Mutating an antibody Fv against Csm2

The target was the CRISPR system Cms protein Csm2 from Methanobrevibacter.

Target sequence: MSDINDVIGKINACGTLSEIPTKDFLDAETGYAHIVAKNSKKLNTTQLRKFFAALKKLEQKDTWDEIETEFYLLKPRMAVSVGRKNLPKPFYDVILAAMAKVDNVSDEEVIVKNFDIFVKFFEAIVAYHKYEEEVSKSQRRRY

Starting Fv, with VH and VL each numbered sequentially: VH: QVQLVQSGAEVKKPGASVKVSCKAFGYTLTSEVTHWVRQAPGQGLEWVGWINTNSGKTNYAQKFQGRVTMTRDTSISTAYMELSRLRSDDTAVYYCARSGYVRRRLKIWGQGTMVTVSS VL: DIQMTQSPSSVSASVGDRVTIACRASESVDKYLNWYQQRPGKAPQLLIYAASNLYSGVPSRFSGSGSGTDFTLTINSLQPEDFATYYCQQGWDLPVTFGGGTKLEIK

Folding the sequences together gives this model.
Amino acid sequence: MSDINDVIGKINACGTLSEIPTKDFLDAETGYAHIVAKNSKKLNTTQLRKFFAALKKLEQKDTWDEIETEFYLLKPRMAVSVGRKNLPKPFYDVILAAMAKVDNVSDEEVIVKNFDIFVKFFEAIVAYHKYEEEVSKSQRRRY
Amino acid sequence: QVQLVQSGAEVKKPGASVKVSCKAFGYTLTSEVTHWVRQAPGQGLEWVGWINTNSGKTNYAQKFQGRVTMTRDTSISTAYMELSRLRSDDTAVYYCARSGYVRRRLKIWGQGTMVTVSS
Amino acid sequence: DIQMTQSPSSVSASVGDRVTIACRASESVDKYLNWYQQRPGKAPQLLIYAASNLYSGVPSRFSGSGSGTDFTLTINSLQPEDFATYYCQQGWDLPVTFGGGTKLEIK
């Protein structure tokens, strides 16, 4: 719980998303993505994969104009899932914090590079979530 | 359905200029960049520069600064590359290609225009 | 300028073989690395973008991997139409730069 709030604090403190070092996002021990995955109780794998698939499709686009509407629609779509209790509020809050640091500048090159960093962050959360699921299954089988 | 069609082959003498056109079909040139890439016979690909077709802003490789001019006419969906003070080592196939401004992946290529510079 | 080094410069292989082509950037290009196929007498065609994503219509026997400075194109189970020259290209910084190419020839 407090670890997710610490991640939110770190994201809020940056100027824009590209200022955060890759190690801080992705490191297996101390990275934000693993912390979020480990501390997100009741994270629904089906919903997580659905949102990630939508983001991956936006990687096919070339300009911010092509990405922008679907990127902004992610917010209300996730809010619906939070309201239905299919997505934990703390996870939603982290994603909102990161999204706010994607387009908080005017330079399209920076915005699109920030978006690509955001997709990597989301991808890493998906990957570490799967890792944490598999570790839990393995421990249960012992008994 | 989306394609780039370039003007025909050119034979030029050293010191002359050449202007190659690149017309887009199936879309407009707005919101994207048009690259120019050349390939000398038997050689690899060499980036000449790009033009942002919406803004008209250009970026040229250092090697071509002062000799290349890239323009566009959005009303006919056409980009142009003009290379001046031609030398024999400018003999190449000149390709146009399009990409996004940041994610410079050249999705769509013209057929190429052979420019031969000989005395 | 970011220099792109491909290896090998040529490779001979048979239909059905697996071929791996390497590309190294002189400095990090993140995942802004693209691969192109050029058949004799034709314009290059995009195969792979962002290091690992197949472009539309590209067969699944093509795959890419890597990030930062070291990248790999792999072709599983070569087909006759795969004999061509392959180029990597970085789109991270200007000027755009290409690798020297790898010619894939029939053995």

All structures and binding outcomes described here were computed, and none was measured in an assay.

1. VH G100K replaced a CDR-H3 glycine that only grazed target Asp62. The predicted affinity exceeded that of the starting design, making this variant the running best. The lysine lay against target Asp62 and Thr63, and VH Arg103 took over from VH Lys107 in packing against Asp62. A long, positive side chain probably suited this acidic loop.

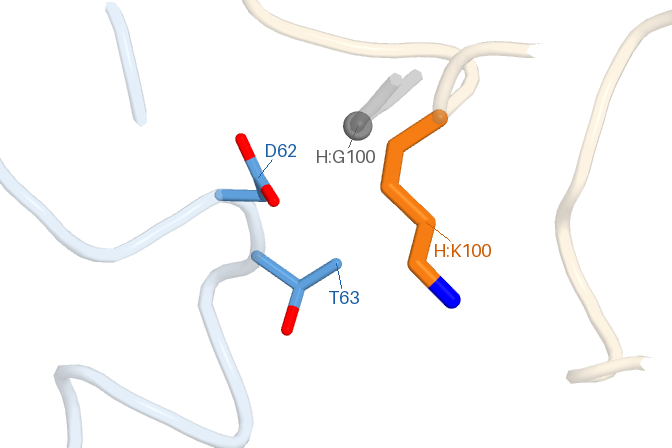
VH G100K is shown with the old residue in gray, the new one in orange, and target Asp62 and Thr63 in blue. In every panel, a dashed line is a polar contact in that particular model; the text follows the consensus of the predictions, so the two can differ.

2. VL Y49D changed a framework tyrosine that rested on target Gln60. After this mutation, the predicted affinity was far lower, and the tyrosine stayed. No reliable binding pose emerged. Aspartate may have been too short to replace the ring, while bringing negative charge near target Glu59.

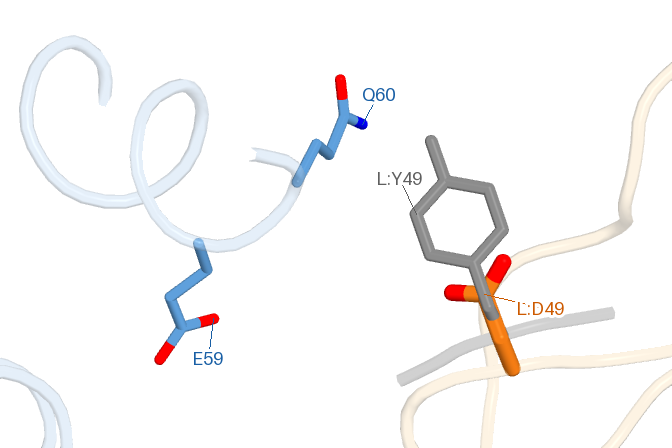
VL Y49D is shown with target Glu59 and Gln60.

3. VH Y101D replaced a CDR-H3 ring that packed against target Glu109. The computed call: far worse than the running best. The Fv could not be placed with confidence, but trading a broad packing surface for a carboxylate beside a glutamate plausibly introduced repulsion.

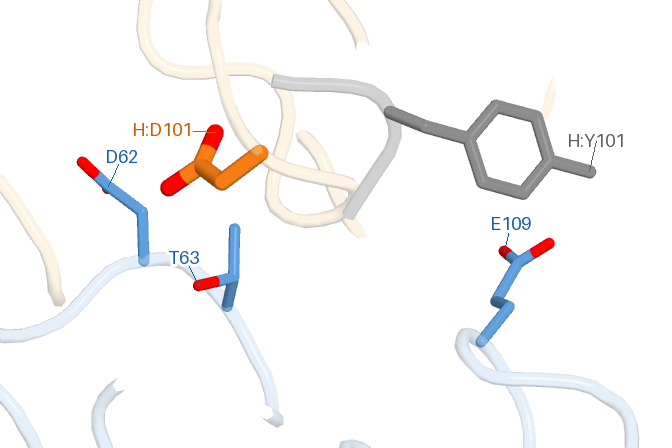
VH Y101D is overlaid on the earlier pose with target Asp62, Thr63 and Glu109.

4. VH R103K altered a CDR-H3 arginine that hydrogen-bonded to the target backbone at Leu58 and Lys61, touched Asp62 and Val112, and formed a salt bridge with Asp116. This variant was predicted to bind far worse and was dropped. Its pose was uncertain. Lysine kept the charge, so what probably mattered was arginine's flat guanidinium group, which can donate hydrogen bonds to several partners across a wider span.

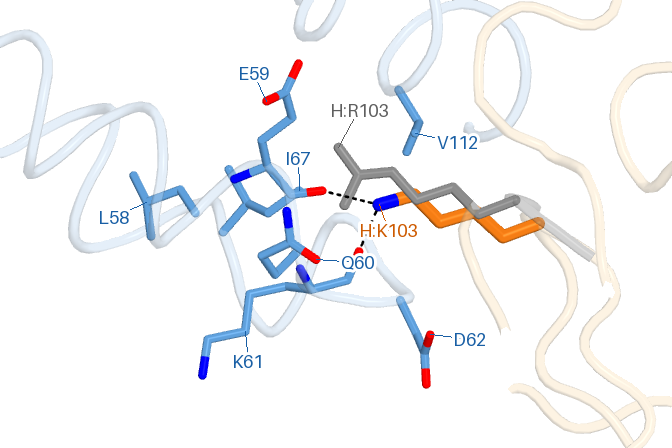
VH R103K is shown with target residues including Leu58, Lys61, Asp62 and Val112.

5. VL Y32H changed a CDR-L1 tyrosine that both packed against and hydrogen-bonded to target Asp116. The substitution sharply reduced predicted affinity and was not kept. There was no dependable model of the complex. The shorter histidine may have failed to reach Asp116 as the tyrosine hydroxyl had.

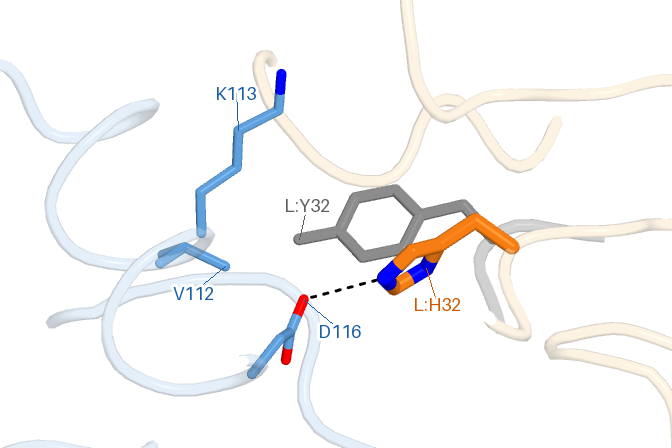
VL Y32H is shown with target Val112, Lys113 and Asp116.

6. VH V102F enlarged a CDR-H3 valine nestled against target Glu108, Glu109 and Val112. Relative to the running best, it was predicted to strongly disfavor complex formation, so valine stayed. No trustworthy pose showed why, although a rigid ring may have been hard to accommodate against this helix.

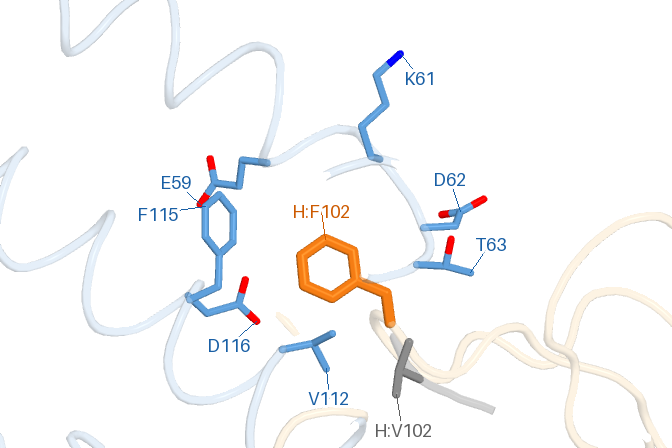
VH V102F is shown with target residues including Asp62, Val112, Phe115 and Asp116.

7. VL D30V removed a CDR-L1 salt bridge to target Lys120. The computed affinity exceeded that of the running best, and the mutation was carried forward. Valine only brushed target Asp116, Ile117 and Lys120, but VL Ser67 gained a hydrogen bond to Lys120 and VL Trp92 settled against Ile117. VH Arg103 stopped packing on target Asp62. Removing a negative charge near Asp116, together with the neighbors' new contacts, may have outweighed the lost bridge.

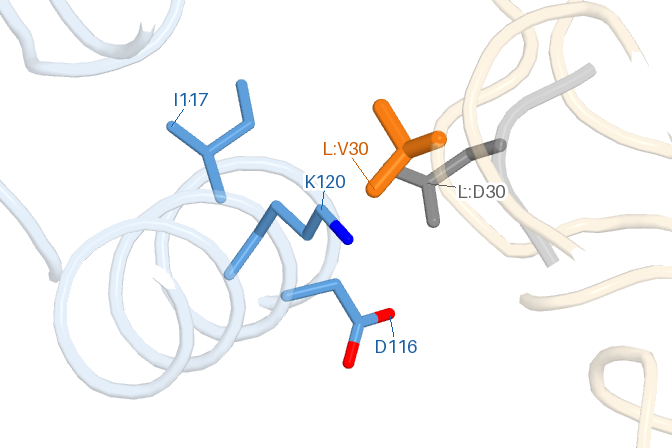
VL D30V is shown with target Asp116, Ile117 and Lys120.

8. VH Y101R and VL V30T together replaced the tyrosine on target Glu109 and the valine skimming target Asp116, Ile117 and Lys120. After both mutations, the expected affinity was much lower, and neither was kept. The pose was unresolved, and the two effects could not be separated. Offering a positive charge to an acidic patch was not enough in this pairing.

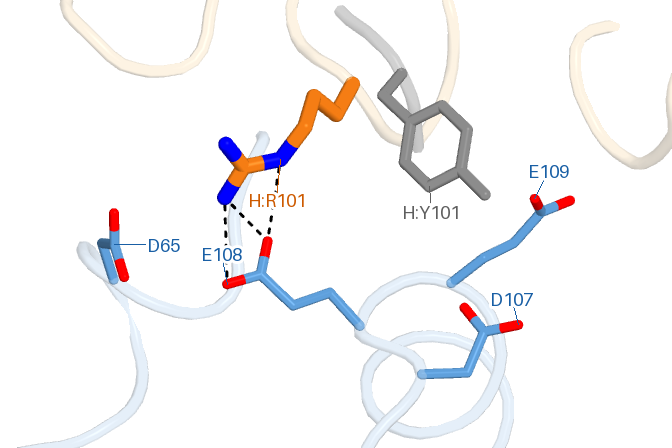
VH Y101R is shown with target Asp65, Asp107, Glu108 and Glu109.

9. VH R105N shortened a CDR-H3 arginine that formed a salt bridge with target Asp62 and hydrogen bonds to the backbone of Glu59 and Lys61. The predicted call: much worse, so arginine remained. No convincing binding mode was found. Asparagine can donate hydrogen bonds, but it probably lacked the reach and charge to hold this loop.

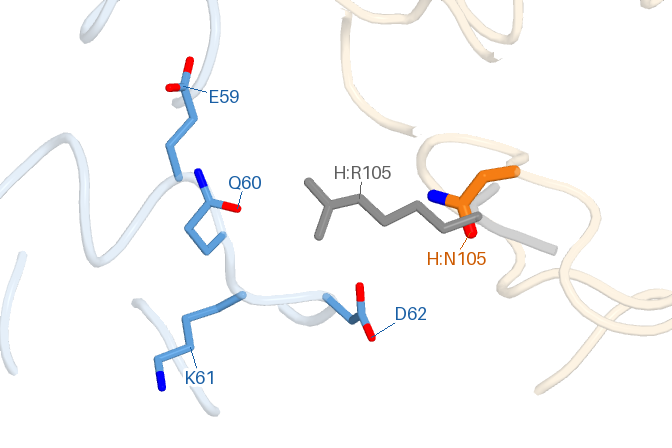
VH R105N is shown with target Glu59, Gln60, Lys61 and Asp62.

10. VH S31D and VL K31N came together. The CDR-H1 serine had no lasting target contact, while the CDR-L1 lysine formed a salt bridge with target Glu59 but sat near the like-charged Lys56. This variant was predicted to bind better, and both mutations joined the running best. VL Asn31 hydrogen-bonded to Glu59, VL Asn53 gained a hydrogen bond to target Gln60, and VH Asp31 found no steady partner. Keeping hold of Glu59 without repelling Lys56 was a plausible benefit, though neither mutation was tried alone.

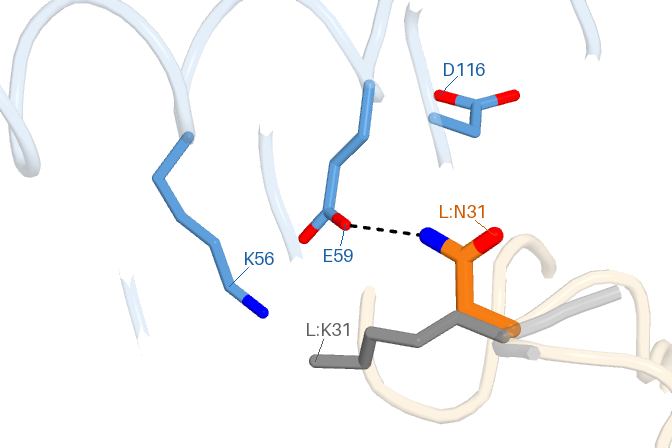
VL K31N is shown with target Lys56, Glu59 and Asp116.

11. VL W92I replaced a CDR-L3 tryptophan that lay on target Lys113 and Ile117 and used its own backbone to hydrogen-bond to Lys113. The substitution reduced modelled affinity and was set aside. Isoleucine retained only the packing on Lys113. New contacts from VL Val30 to target Asp116 and from VL Tyr32 to the Lys113 backbone apparently did not compensate. The broad indole probably spanned this helix better than a small branched side chain could.

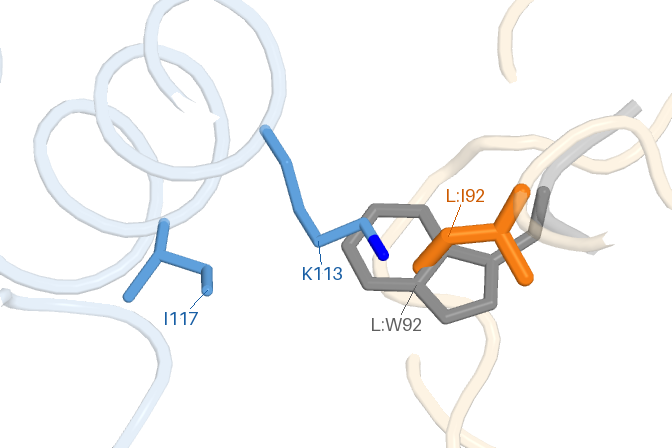
VL W92I is shown with target Lys113 and Ile117.

12. VH E32N neutralized a CDR-H1 glutamate that had no persistent target contact in the running best. In the prediction, it seemed to leave complex formation about unchanged, and it was not adopted. Asparagine made no steady contact either, which likely explained the indifference.

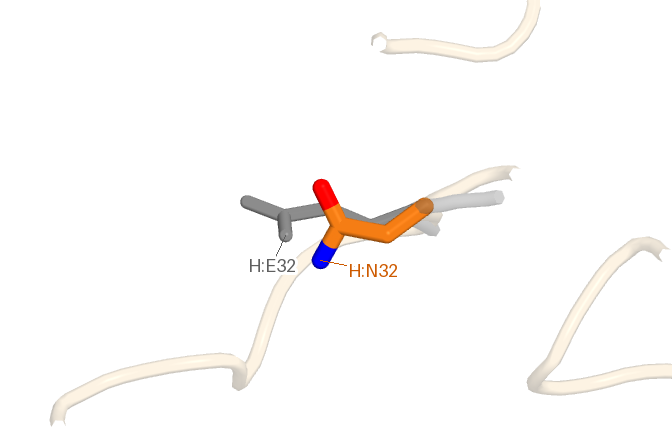
VH E32N is shown with no target residue close enough to draw.

13. VL Y32F removed the hydroxyl from the tyrosine that touched and hydrogen-bonded to target Asp116. The predicted affinity trailed far behind that of the running best. The ring still packed on target Lys113 and Asp116, and VL Asn31 now touched Asp116, but the hydrogen bond was gone. VH Tyr101 also lost its packing and hydrogen bond with target Glu109, and VH Arg103 lost its bond to the target backbone at Leu58. One hydroxyl may therefore have helped to position both chains.

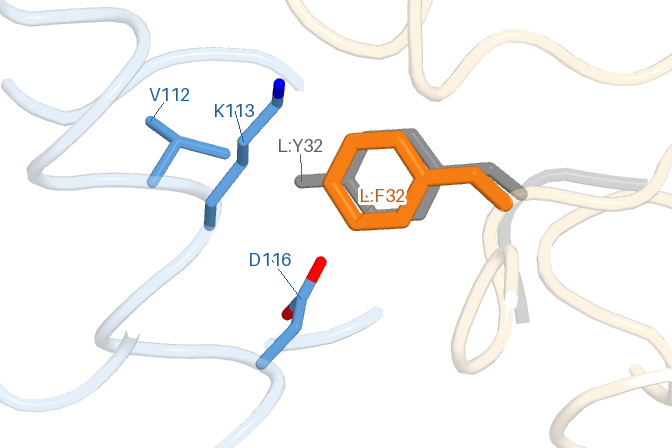
VL Y32F is shown with target Val112, Lys113 and Asp116.

14. VH V102E put an acid in place of the valine on target Glu108, Glu109 and Val112. Afterward, the computed affinity was about the same, and valine was retained. Glutamate packed against target Thr63, Glu108 and Val112 and hydrogen-bonded to the Trp64 backbone. VH Tyr101 also engaged target Asp107, and VH Arg103 regained target Asp62. Repulsion from Glu108 may have cancelled these gains.

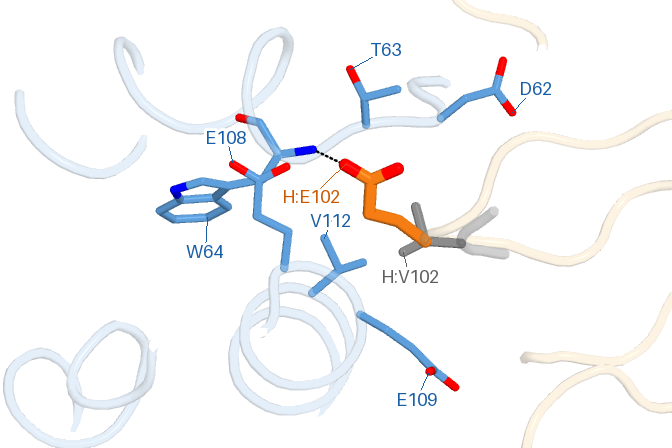
VH V102E is shown with target residues including Thr63, Trp64, Glu108 and Val112.

15. VH V102F was tried again, now on the updated running best, where valine still met target Glu108, Glu109 and Val112. The computed call: worse, and it was again discarded. Phenylalanine reached the same residues, but neighboring VH Tyr101 lost its hydrogen bond to Glu109. The extra bulk seemed to disturb the loop without finding new partners.

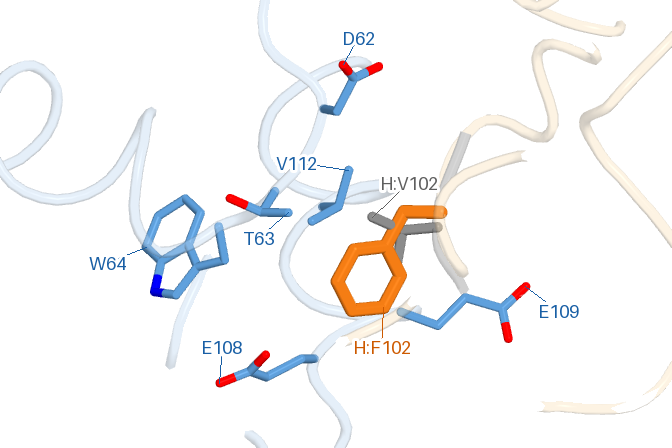
VH V102F is shown with target residues including Glu108, Glu109 and Val112.

16. VH R103P and VL N31Y were made together. The arginine had held the target backbone at Leu58 and Lys61, along with Val112 and Asp116, and the asparagine had hydrogen-bonded to target Glu59. This variant was expected to bind far worse, and both mutations were dropped. It had no well-defined pose. Proline cannot donate arginine's hydrogen bonds, a likely cause given VH R103K, although the new tyrosine may also have contributed.

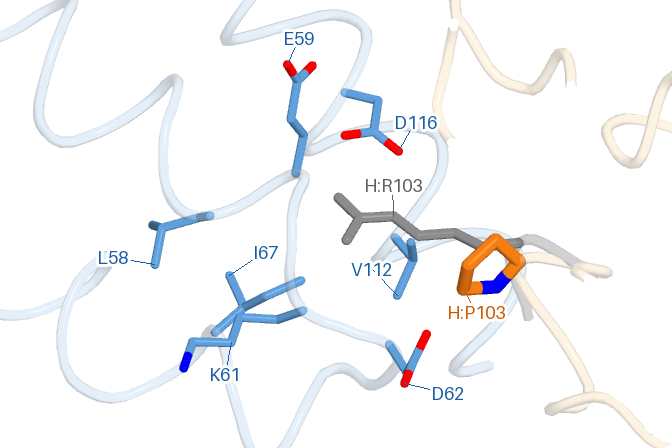
VH R103P is overlaid on the earlier pose with target residues including Leu58, Lys61, Val112 and Asp116.

17. VL Y32R exchanged the tyrosine that packed on and hydrogen-bonded to target Asp116 for a positive residue. The substitution reduced predicted affinity, so tyrosine stayed. Arginine formed a salt bridge with Asp116 and leaned on target Lys113, while VH Arg103 and VL Val30 also gained contacts. However, VL Ala50 left target Glu59, and VL Asn53 lost its bond to target Gln60. Keeping a polar link to Asp116 may explain why arginine cost less than histidine or phenylalanine.

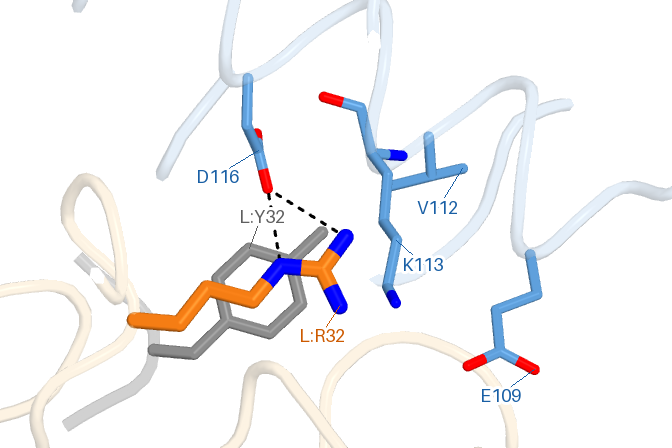
VL Y32R is shown with target Glu109, Val112, Lys113 and Asp116.

The best design overall was variant 10, carrying VH S31D and G100K with VL D30V and K31N. It was predicted to bind far better than the starting Fv, and its interface was modelled with confidence.

Final sequence: VH: QVQLVQSGAEVKKPGASVKVSCKAFGYTLTDEVTHWVRQAPGQGLEWVGWINTNSGKTNYAQKFQGRVTMTRDTSISTAYMELSRLRSDDTAVYYCARSKYVRRRLKIWGQGTMVTVSS VL: DIQMTQSPSSVSASVGDRVTIACRASESVVNYLNWYQQRPGKAPQLLIYAASNLYSGVPSRFSGSGSGTDFTLTINSLQPEDFATYYCQQGWDLPVTFGGGTKLEIK

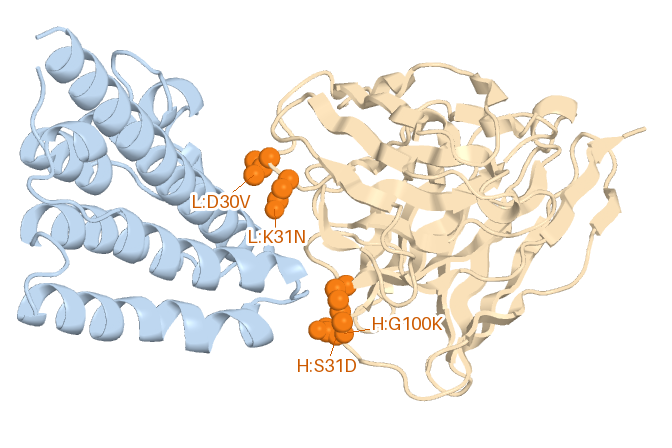
The final complex is shown with the target in pale blue, the Fv in pale orange and the mutated side chains as orange spheres.

Against this target, the predictions favored a positively charged CDR-H3. VH Lys100, Arg105 and Lys107 gathered around target Asp62, while VH Arg103 and Arg104 paired with target Asp116 and Glu109, respectively. VH Arg103 and Arg105 also held the target backbone, and at position 103 even lysine was no substitute. Tyrosine was preferred at VH 101, and valine or glutamate over phenylalanine at VH 102.

In VL, the predictions favored Tyr32 with its hydroxyl on target Asp116, Tyr49 against target Gln60, and Trp92 across target Lys113 and Ile117. They also favored uncharged residues at VL 30 and 31, although the gain with Asn31 came only alongside VH S31D. The changes to avoid were acids at VH 101 or VL 49, aromatic bulk at VH 102, and loss of the backbone-binding arginines or the interface's aromatic side chains, even to close chemical relatives.